The target is UPF0102 protein FRAAL5785, from Actinomycetes.

Target sequence: MAMRAKDALGRFGEEVASRHLAAGGAAILDRNWRCREGELDLVLRDGADLVFCEVKTRSGTRFGSAAEAVVGRKAARIRRLAARWLAEHPHAPSSVRFDVVLVSRPPVGPVRVEHLRGAF

Starting binder sequence: DIMDDEFIIKTVADFAIELMEDLAEGLEDYEESEDEEEREEILEDIRDTAEVIREFLELFLEQAKEIQ

Predicted structure:
């Protein structure tokens, strides 16, 4: 089983999300930042906002469903990781925001990208 | 929009290229290995990589329909 092949969809989704956000004017500050409690997918500056962005990559077509939400323990963990990231990096943002980017790979048709600002 | 379509197709192509390079490296590893169990594992990895390459080439063709 190829580890690189196994991870390819997730890596693709993260690259597409990163390029989409950068094209929209965001400055990417970190990718795949890790500590003992977990990982943050993307940390970015969007104007005056510091943004922690979770990237979700799906095969098939999905349209704005609640299944794409970051909720419960996952959301709480990401907020704790964000607090840790902030403790380790000198920052004074006007606000902190938590976003989701959905990258959909349907079996037919183009890749779709949806950016859910303030999703959690 | 047109901007998203263009960088997405480029990203699909970049990943397909990276995976093809991985496939070539796997073939070199297979040729160099003398351990039968390791050789079987390398062949399985090559097969998995080829399947993912096929998926990315299919994505490329679908994405290319959006470029006019």
């Amino acid at each position: 089983m190829a580890m690189r092949a196994k991870d390819a969809l997730g890596r693709f989704g993260e690259e597409v999300a990163s390029r989409h956000l950068a094209a929209g004017g965001a400055a990417i500050l970190d990718r795949n930042w890790r500590c003992r409690e977990g990982e943050l997918d993307l940390v970015l500056r969007d104007g005056a906002d510091l943004v922690f962005c979770e990237v979700k990559t799906r095969s098939g077509t999905r349209f704005g469903s609640a299944a794409e939400a970051v909720v419960g323990r996952k959301a709480a963990r990401i907020r704790r990781l964000a607090a840790r990231w902030l403790a380790e990096h000198p920052h004074a943002p006007s606000s902190v925001r938590f976003d989701v980017v959905l990258v959909s790979r349907p079996p037919v048709g183009p890749v779709r990208v949806e950016h859910l600002r303030g999703a959690f | 929009d047109i901007m998203d379509d263009e960088f997405i197709i480029k990203t699909v192509a970049d990943f397909a290229i990276e995976l093809m390079e991985d496939l070539a490296e796997g073939l070199e590893d297979y040729e160099e290995s003398e351990d039968e169990e390791e050789r079987e594992e390398i062949l399985e990895d090559i097969r998995d990589t080829a399947e993912v390459i096929r998926e990315f080439l299919e994505l490329f063709l679908e994405q290319a329909k959006e470029i006019q």

All structures and binding effects described here are computed predictions, not measurements.

How is binding affected by mutating the binder's Phe15 to Gln and Glu18 to Phe? Phe15 lies against the target's Arg11, Phe12 and Glu15, and Glu18 forms a salt bridge with that arginine.

Negatively, the prediction says, and no reliable bound arrangement emerges. Giving up an aromatic contact and a charge pair together may explain it.

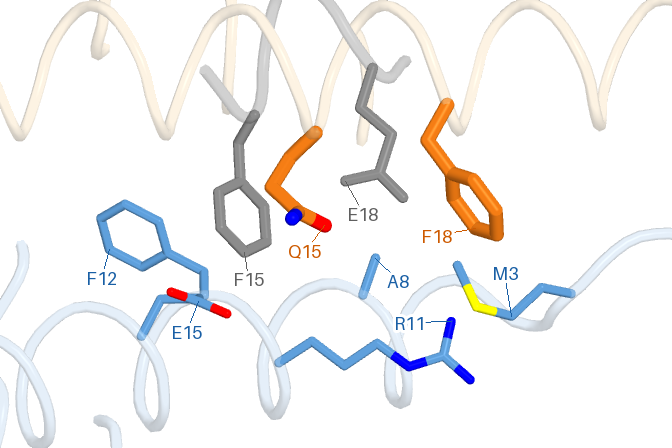
Phe15 to Gln and Glu18 to Phe near the target's Arg11, Phe12 and Glu15, with old side chains gray, new ones orange and target residues blue. Dashes in these pictures mark polar contacts in a single prediction; the description keeps to bonds found in a majority of the models.

I'm curious: do Glu25 to Ile, Glu44 to Asp, Phe56 to Met and Glu66 to Met leave the target bound more firmly? Phe56 touches the target's Ala8 and Phe12, Glu66 touches its Pro110, and the others make no steady contact.

No, less firmly by prediction, and the binder's placement becomes uncertain. Flexible methionine may cover this nonpolar patch less well than a ring, though no mutation is isolated.

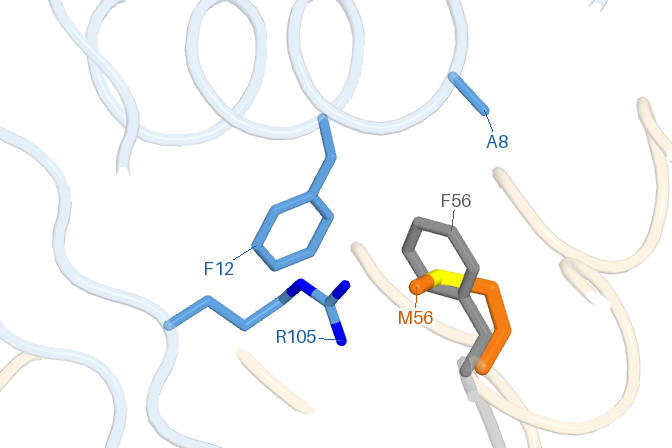
Phe56 to Met, with the target's Ala8, Phe12 and Arg105.

Would a candidate with Phe15 to Tyr and Glu55 to Leu outcompete the starting design? Phe15 meets the target's Arg11, Phe12 and Glu15, while Glu55 has no regular partner.

Plausibly not; they are predicted to be evenly matched, so the starting design stays. Tyr15 touches the target's Met3, Arg11 and Phe12, and Leu55 reaches its Leu9 and Arg105. Keeping an aromatic ring probably preserves the fit.

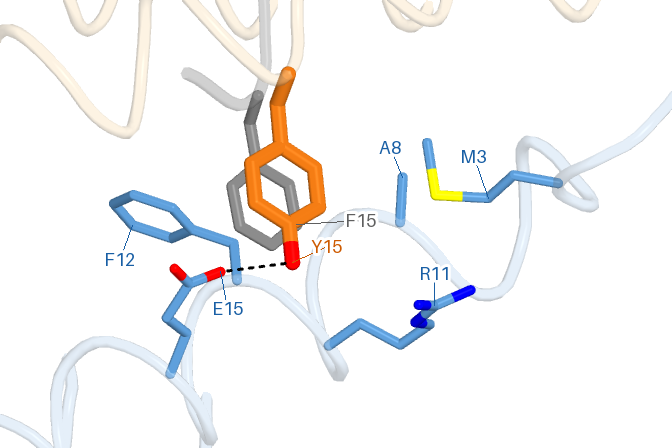
Phe15 to Tyr, with the target's Met3, Arg11, Phe12 and Glu15.

What do Met3 to Val and Asp22 to Arg do to binding? The binder's Met3 has no steady contact, and Asp22 forms a salt bridge with the target's Arg4.

They greatly improve predicted binding, making this the best design so far. Val3 is also unengaged, while Arg22 lies along the target's Ala2 and Met3. Its long side chain may suit that loop, but the contacts don't explain so large a gain.

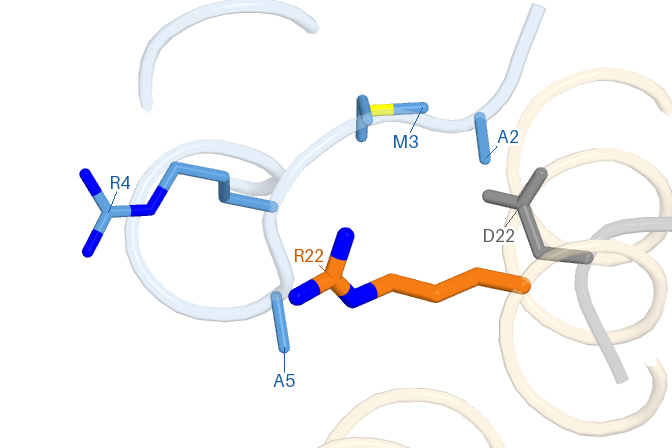
Asp22 to Arg, with the target's Ala2, Met3 and Arg4.

Is the target held more firmly with Ile8 to Tyr and Glu62 to Lys? Ile8 touches the target's Val111; Glu62 touches its Val108 and hydrogen-bonds to its Gly109 backbone.

No, far less firmly in the model, which finds no dependable placement. Tyrosine may be too bulky, and lysine cannot accept a backbone hydrogen bond as glutamate can.

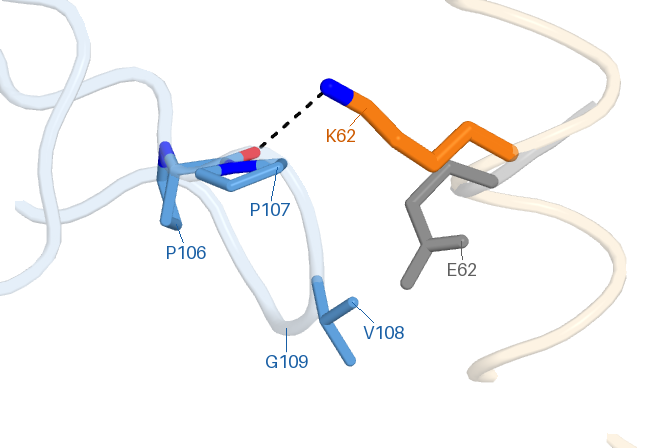
Glu62 to Lys, with the target's Pro107, Val108 and Gly109.

Would Ile2 to Asn, Ile8 to Val, Val12 to Ala and Glu55 to Gln outcompete the best design so far? Ile2 is unengaged, Ile8 touches the target's Val111, Val12 its Phe12, and Glu55 grazes its Arg105.

Yes, the prediction favors this candidate, and all four mutations carry forward. Asn2 hydrogen-bonds to the target's Val113 backbone, Val8 meets its Val16 and Val111, and Ala12 and Gln55 make only glancing contacts. The binder's Asp4 gains a salt bridge with the target's Arg19. Smaller side chains may let the first helix settle closer.

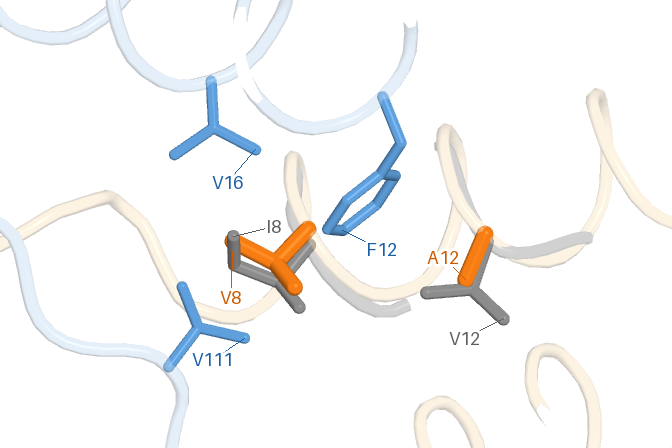
Ile8 to Val and Val12 to Ala, with the target's Phe12, Val16 and Val111.

How does binding respond to Phe7 to Val, Phe15 to Met and Leu19 to Arg? Phe7 touches the target's Glu15 and Arg19, Phe15 spans its Met3, Ala8, Arg11, Phe12 and Glu15, and Leu19 meets its Ala8.

It is predicted to weaken. The binder shifts: Val7 only brushes the target's Arg19, Met15 misses its Met3 and Ala8, and the new arginine touches its Met3. Removing both rings probably loosens the first helix.

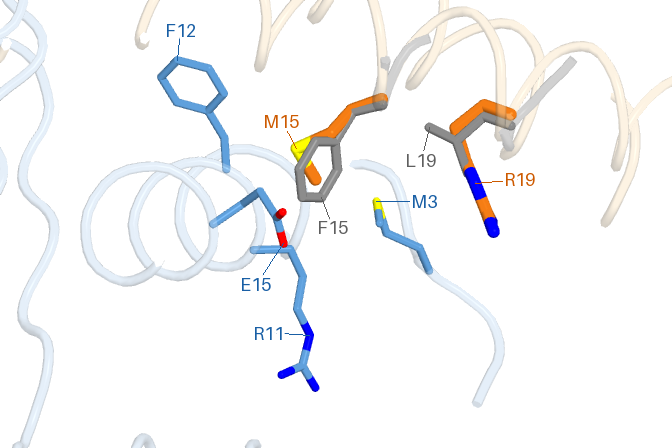
Phe15 to Met and Leu19 to Arg near the target's Met3, Arg11 and Phe12, with the old binder laid onto the new pose.

I wonder whether Phe7 to Asp, Glu18 to Phe, Phe56 to Trp and Glu62 to Asp give a firmer hold. On the target, Phe7 touches Glu15 and Arg19; Glu18, Met1 and Met3; Phe56, Ala8, Leu9 and Phe12; and Glu62, Val108 and Gly109.

No, the predicted hold is much weaker, with no trustworthy arrangement. Tryptophan may crowd its site and Asp62 may fall short of the target's backbone, but blame cannot be assigned.

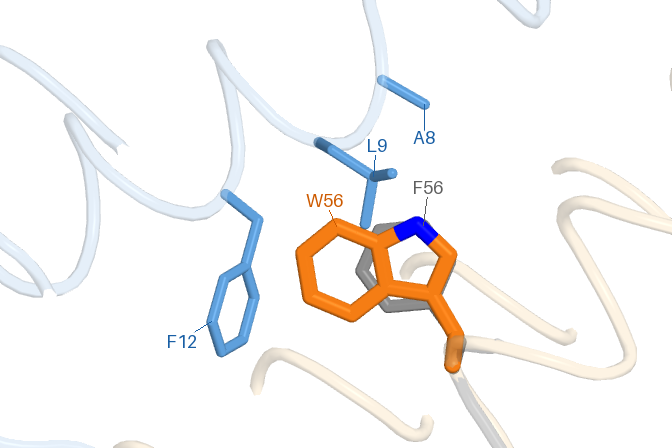
Phe56 to Trp, laid onto the earlier design's pose, with the target's Ala8, Leu9 and Phe12.

Would Val3 to Asn with Phe15 to Gly beat the best design so far? Val3 now touches the target's Val113, and Phe15 covers the patch around its Arg11 and Phe12.

No, it is predicted to lose by far. Asn3 makes a backbone hydrogen bond to the target's Arg19, but Gly15 has no steady contact. Glycine leaves the patch uncovered and probably destabilizes the helix.

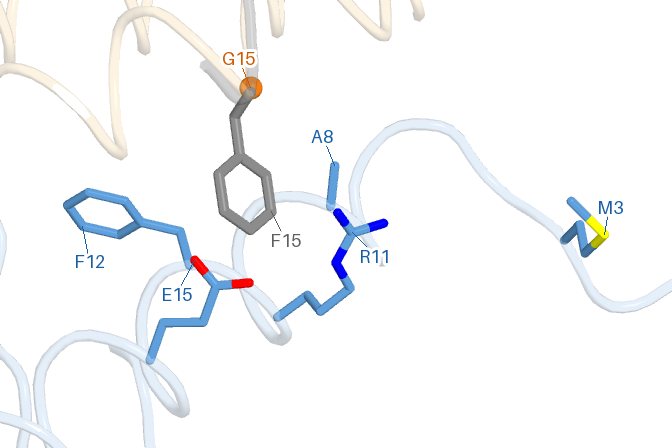
Phe15 to Gly, with the target's Ala8, Arg11, Phe12 and Glu15.

How is binding affected by Gly26 to Asn and Asp48 to Leu? Gly26 has no regular partner, and Asp48 grazes the target's Ala5.

It isn't, really, according to the prediction, so neither is kept. Asn26 stays unengaged, while Leu48 rests against the target's Ala5 and Lys6. Extra contact at this edge seems to add little.

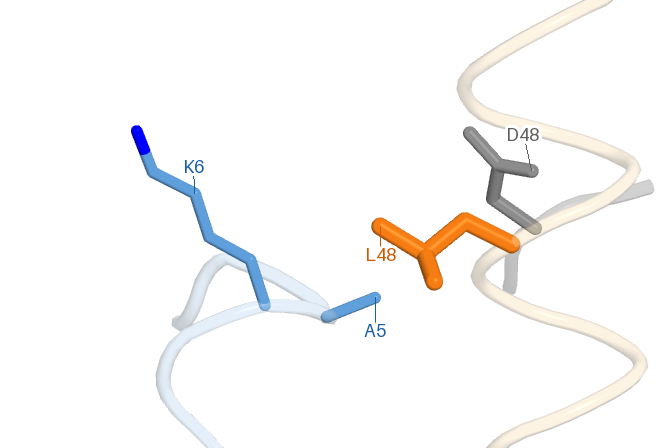
Asp48 to Leu, with the target's Ala5 and Lys6.

Do Phe7 to Leu and Ala12 to Glu leave the target more firmly bound? Phe7 lies against the target's Glu15 and Arg19, and Ala12 just reaches its Phe12.

No, far less firmly, the model suggests. Leu7 keeps only the Arg19 contact, Glu12 presses against the target's Phe12, and the binder's Asp4 loses its salt bridge. A charge beside that nonpolar ring is probably costly, as may be the smaller side chain at position 7.

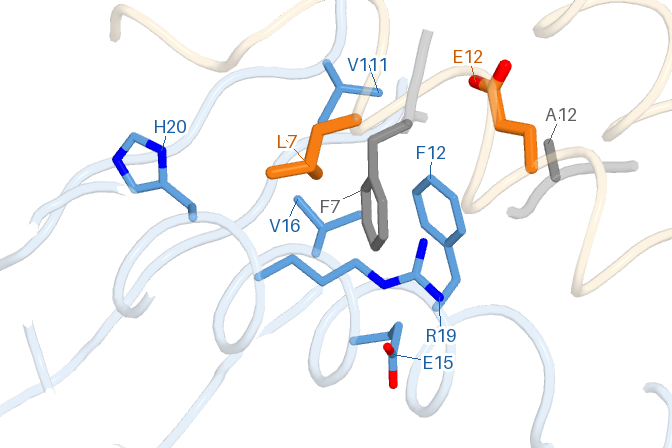
Phe7 to Leu and Ala12 to Glu, with the target's Phe12, Glu15 and Arg19.

Would Asp4 to Glu with Phe56 to Ile outcompete the best design so far? Asp4 pairs with the target's Arg19, and Phe56 sits against its Ala8, Leu9 and Phe12.

No, it is expected to lose heavily, and its placement is unresolved. Since glutamate keeps the charge, the lost ring is the likelier cause, though side-chain length could matter too.

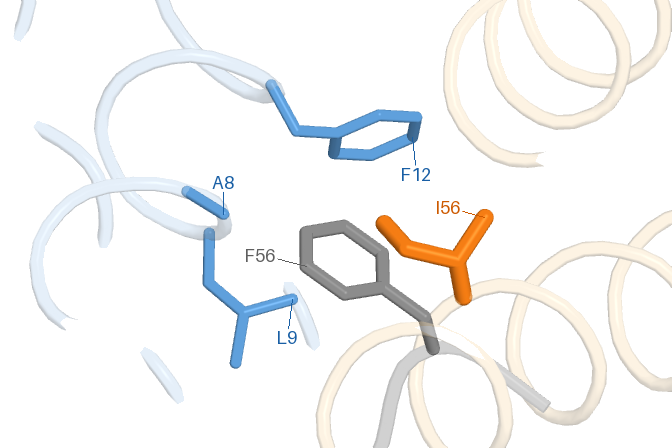
Phe56 to Ile, with the target's Ala8, Leu9 and Phe12.

What happens to binding with Phe15 to Lys and Glu18 to Val? Phe15 covers the patch around the target's Arg11 and Phe12, and Glu18 touches its Met1 and Met3.

Predicted binding falls. Lys15 forms a salt bridge with the target's Glu15 but sits near its positive Arg11, and Val18 loses contact. The new charge pair apparently cannot make up for the repulsion and lost coverage.

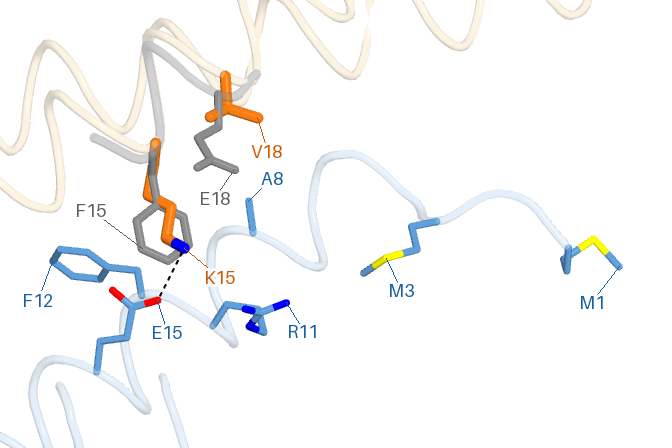
Phe15 to Lys and Glu18 to Val, with the target's Met3, Arg11, Phe12 and Glu15.

Is the hold firmer with Asp4 to Thr, Glu18 to Gln, Val52 to Asn and Leu59 to Phe? On the target, Asp4 pairs with Arg19, Glu18 touches Met1 and Met3, Val52 meets Ala5, and Leu59 meets Phe12, Arg105 and Val111.

No, it is computed to be far weaker. Thr4 loses the salt bridge and Gln18 keeps only Met3, while Asn52 and Phe59 retain their partners. The lost charge pair, a polar group at 52 or bulk at 59 could each contribute.

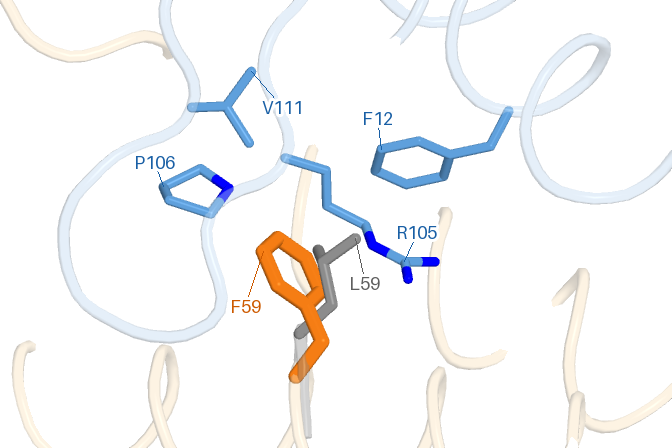
Leu59 to Phe, with the target's Phe12, Arg105 and Val111.

Would Phe7 to Val with Glu18 to Arg outcompete the best design so far? Phe7 touches the target's Glu15 and Arg19, and Glu18 its Met1 and Met3.

No, by prediction it would lose. Val7 keeps only Arg19, and Arg18 only Met3. The binder's Asp14 replaces Asp4 as the partner of the target's Arg19, suggesting that the helix sits differently without the ring.

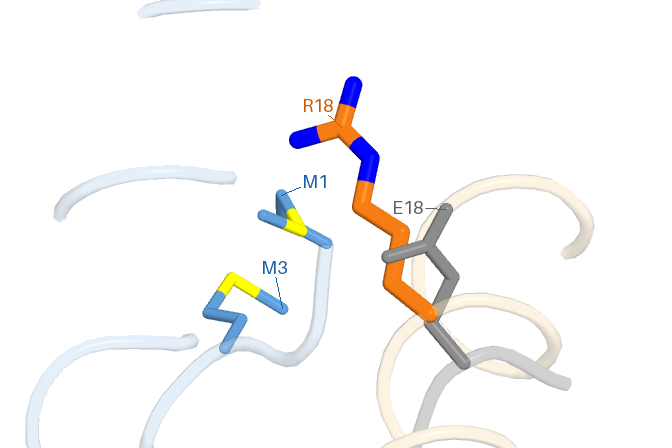
Glu18 to Arg, with the target's Met1 and Met3.

How is binding affected by Asp5 to His, Glu25 to Ser and Glu58 to Arg? None of these binder residues steadily contacts the target.

Positively, in the prediction, and all three are kept. His5 and Ser25 remain unengaged, while Arg58 touches the target's Pro107 despite the like charge of its Arg105 nearby. That contact may help, as may shedding negative charge, but the cause is unclear.

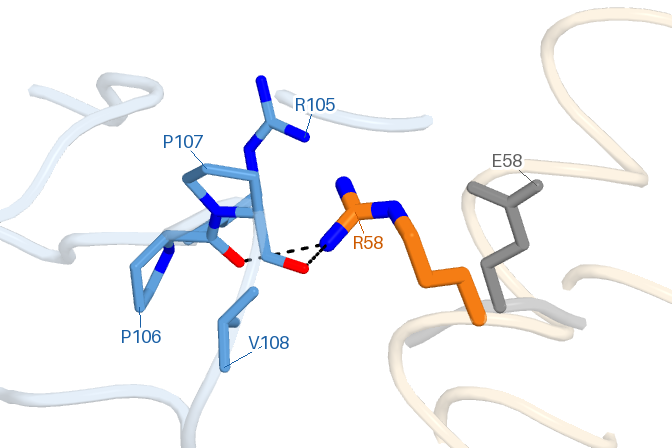
Glu58 to Arg, with the target's Arg105 and Pro107.

Which design comes out best overall? This last candidate, which has a confidently modelled interface and is predicted to bind far better than the starting design.

Its sequence: DNVDHEFVIKTAADFAIELMERLASGLEDYEESEDEEEREEILEDIRDTAEVIRQFLRLFLEQAKEIQ

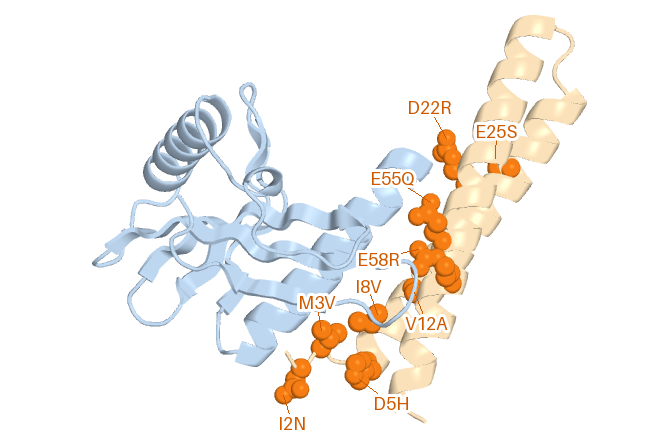
The final complex, with the target pale blue, the binder pale orange and side chains that differ from the start as orange spheres.

What does this target want from a binder? The predictions favor a nonpolar core around the target's Phe12, with an aromatic ring at binder position 15, phenylalanine at 56 and leucine at 59, plus phenylalanine at 7 against the target's Glu15 and Arg19. Small nonpolar residues suit positions 8 and 12. Around the edge, they favor Asp4 paired with the target's Arg19, Glu18 and Arg22 along its Met3, and Glu62 and Gln63 hydrogen-bonded to its backbone at Gly109 and Val111.

They disfavor replacing the rings with nonaromatic side chains, enlarging positions 8, 56 or 59, and putting charge at 12 or 15. Because every candidate combines mutations, each single-position preference remains an inference.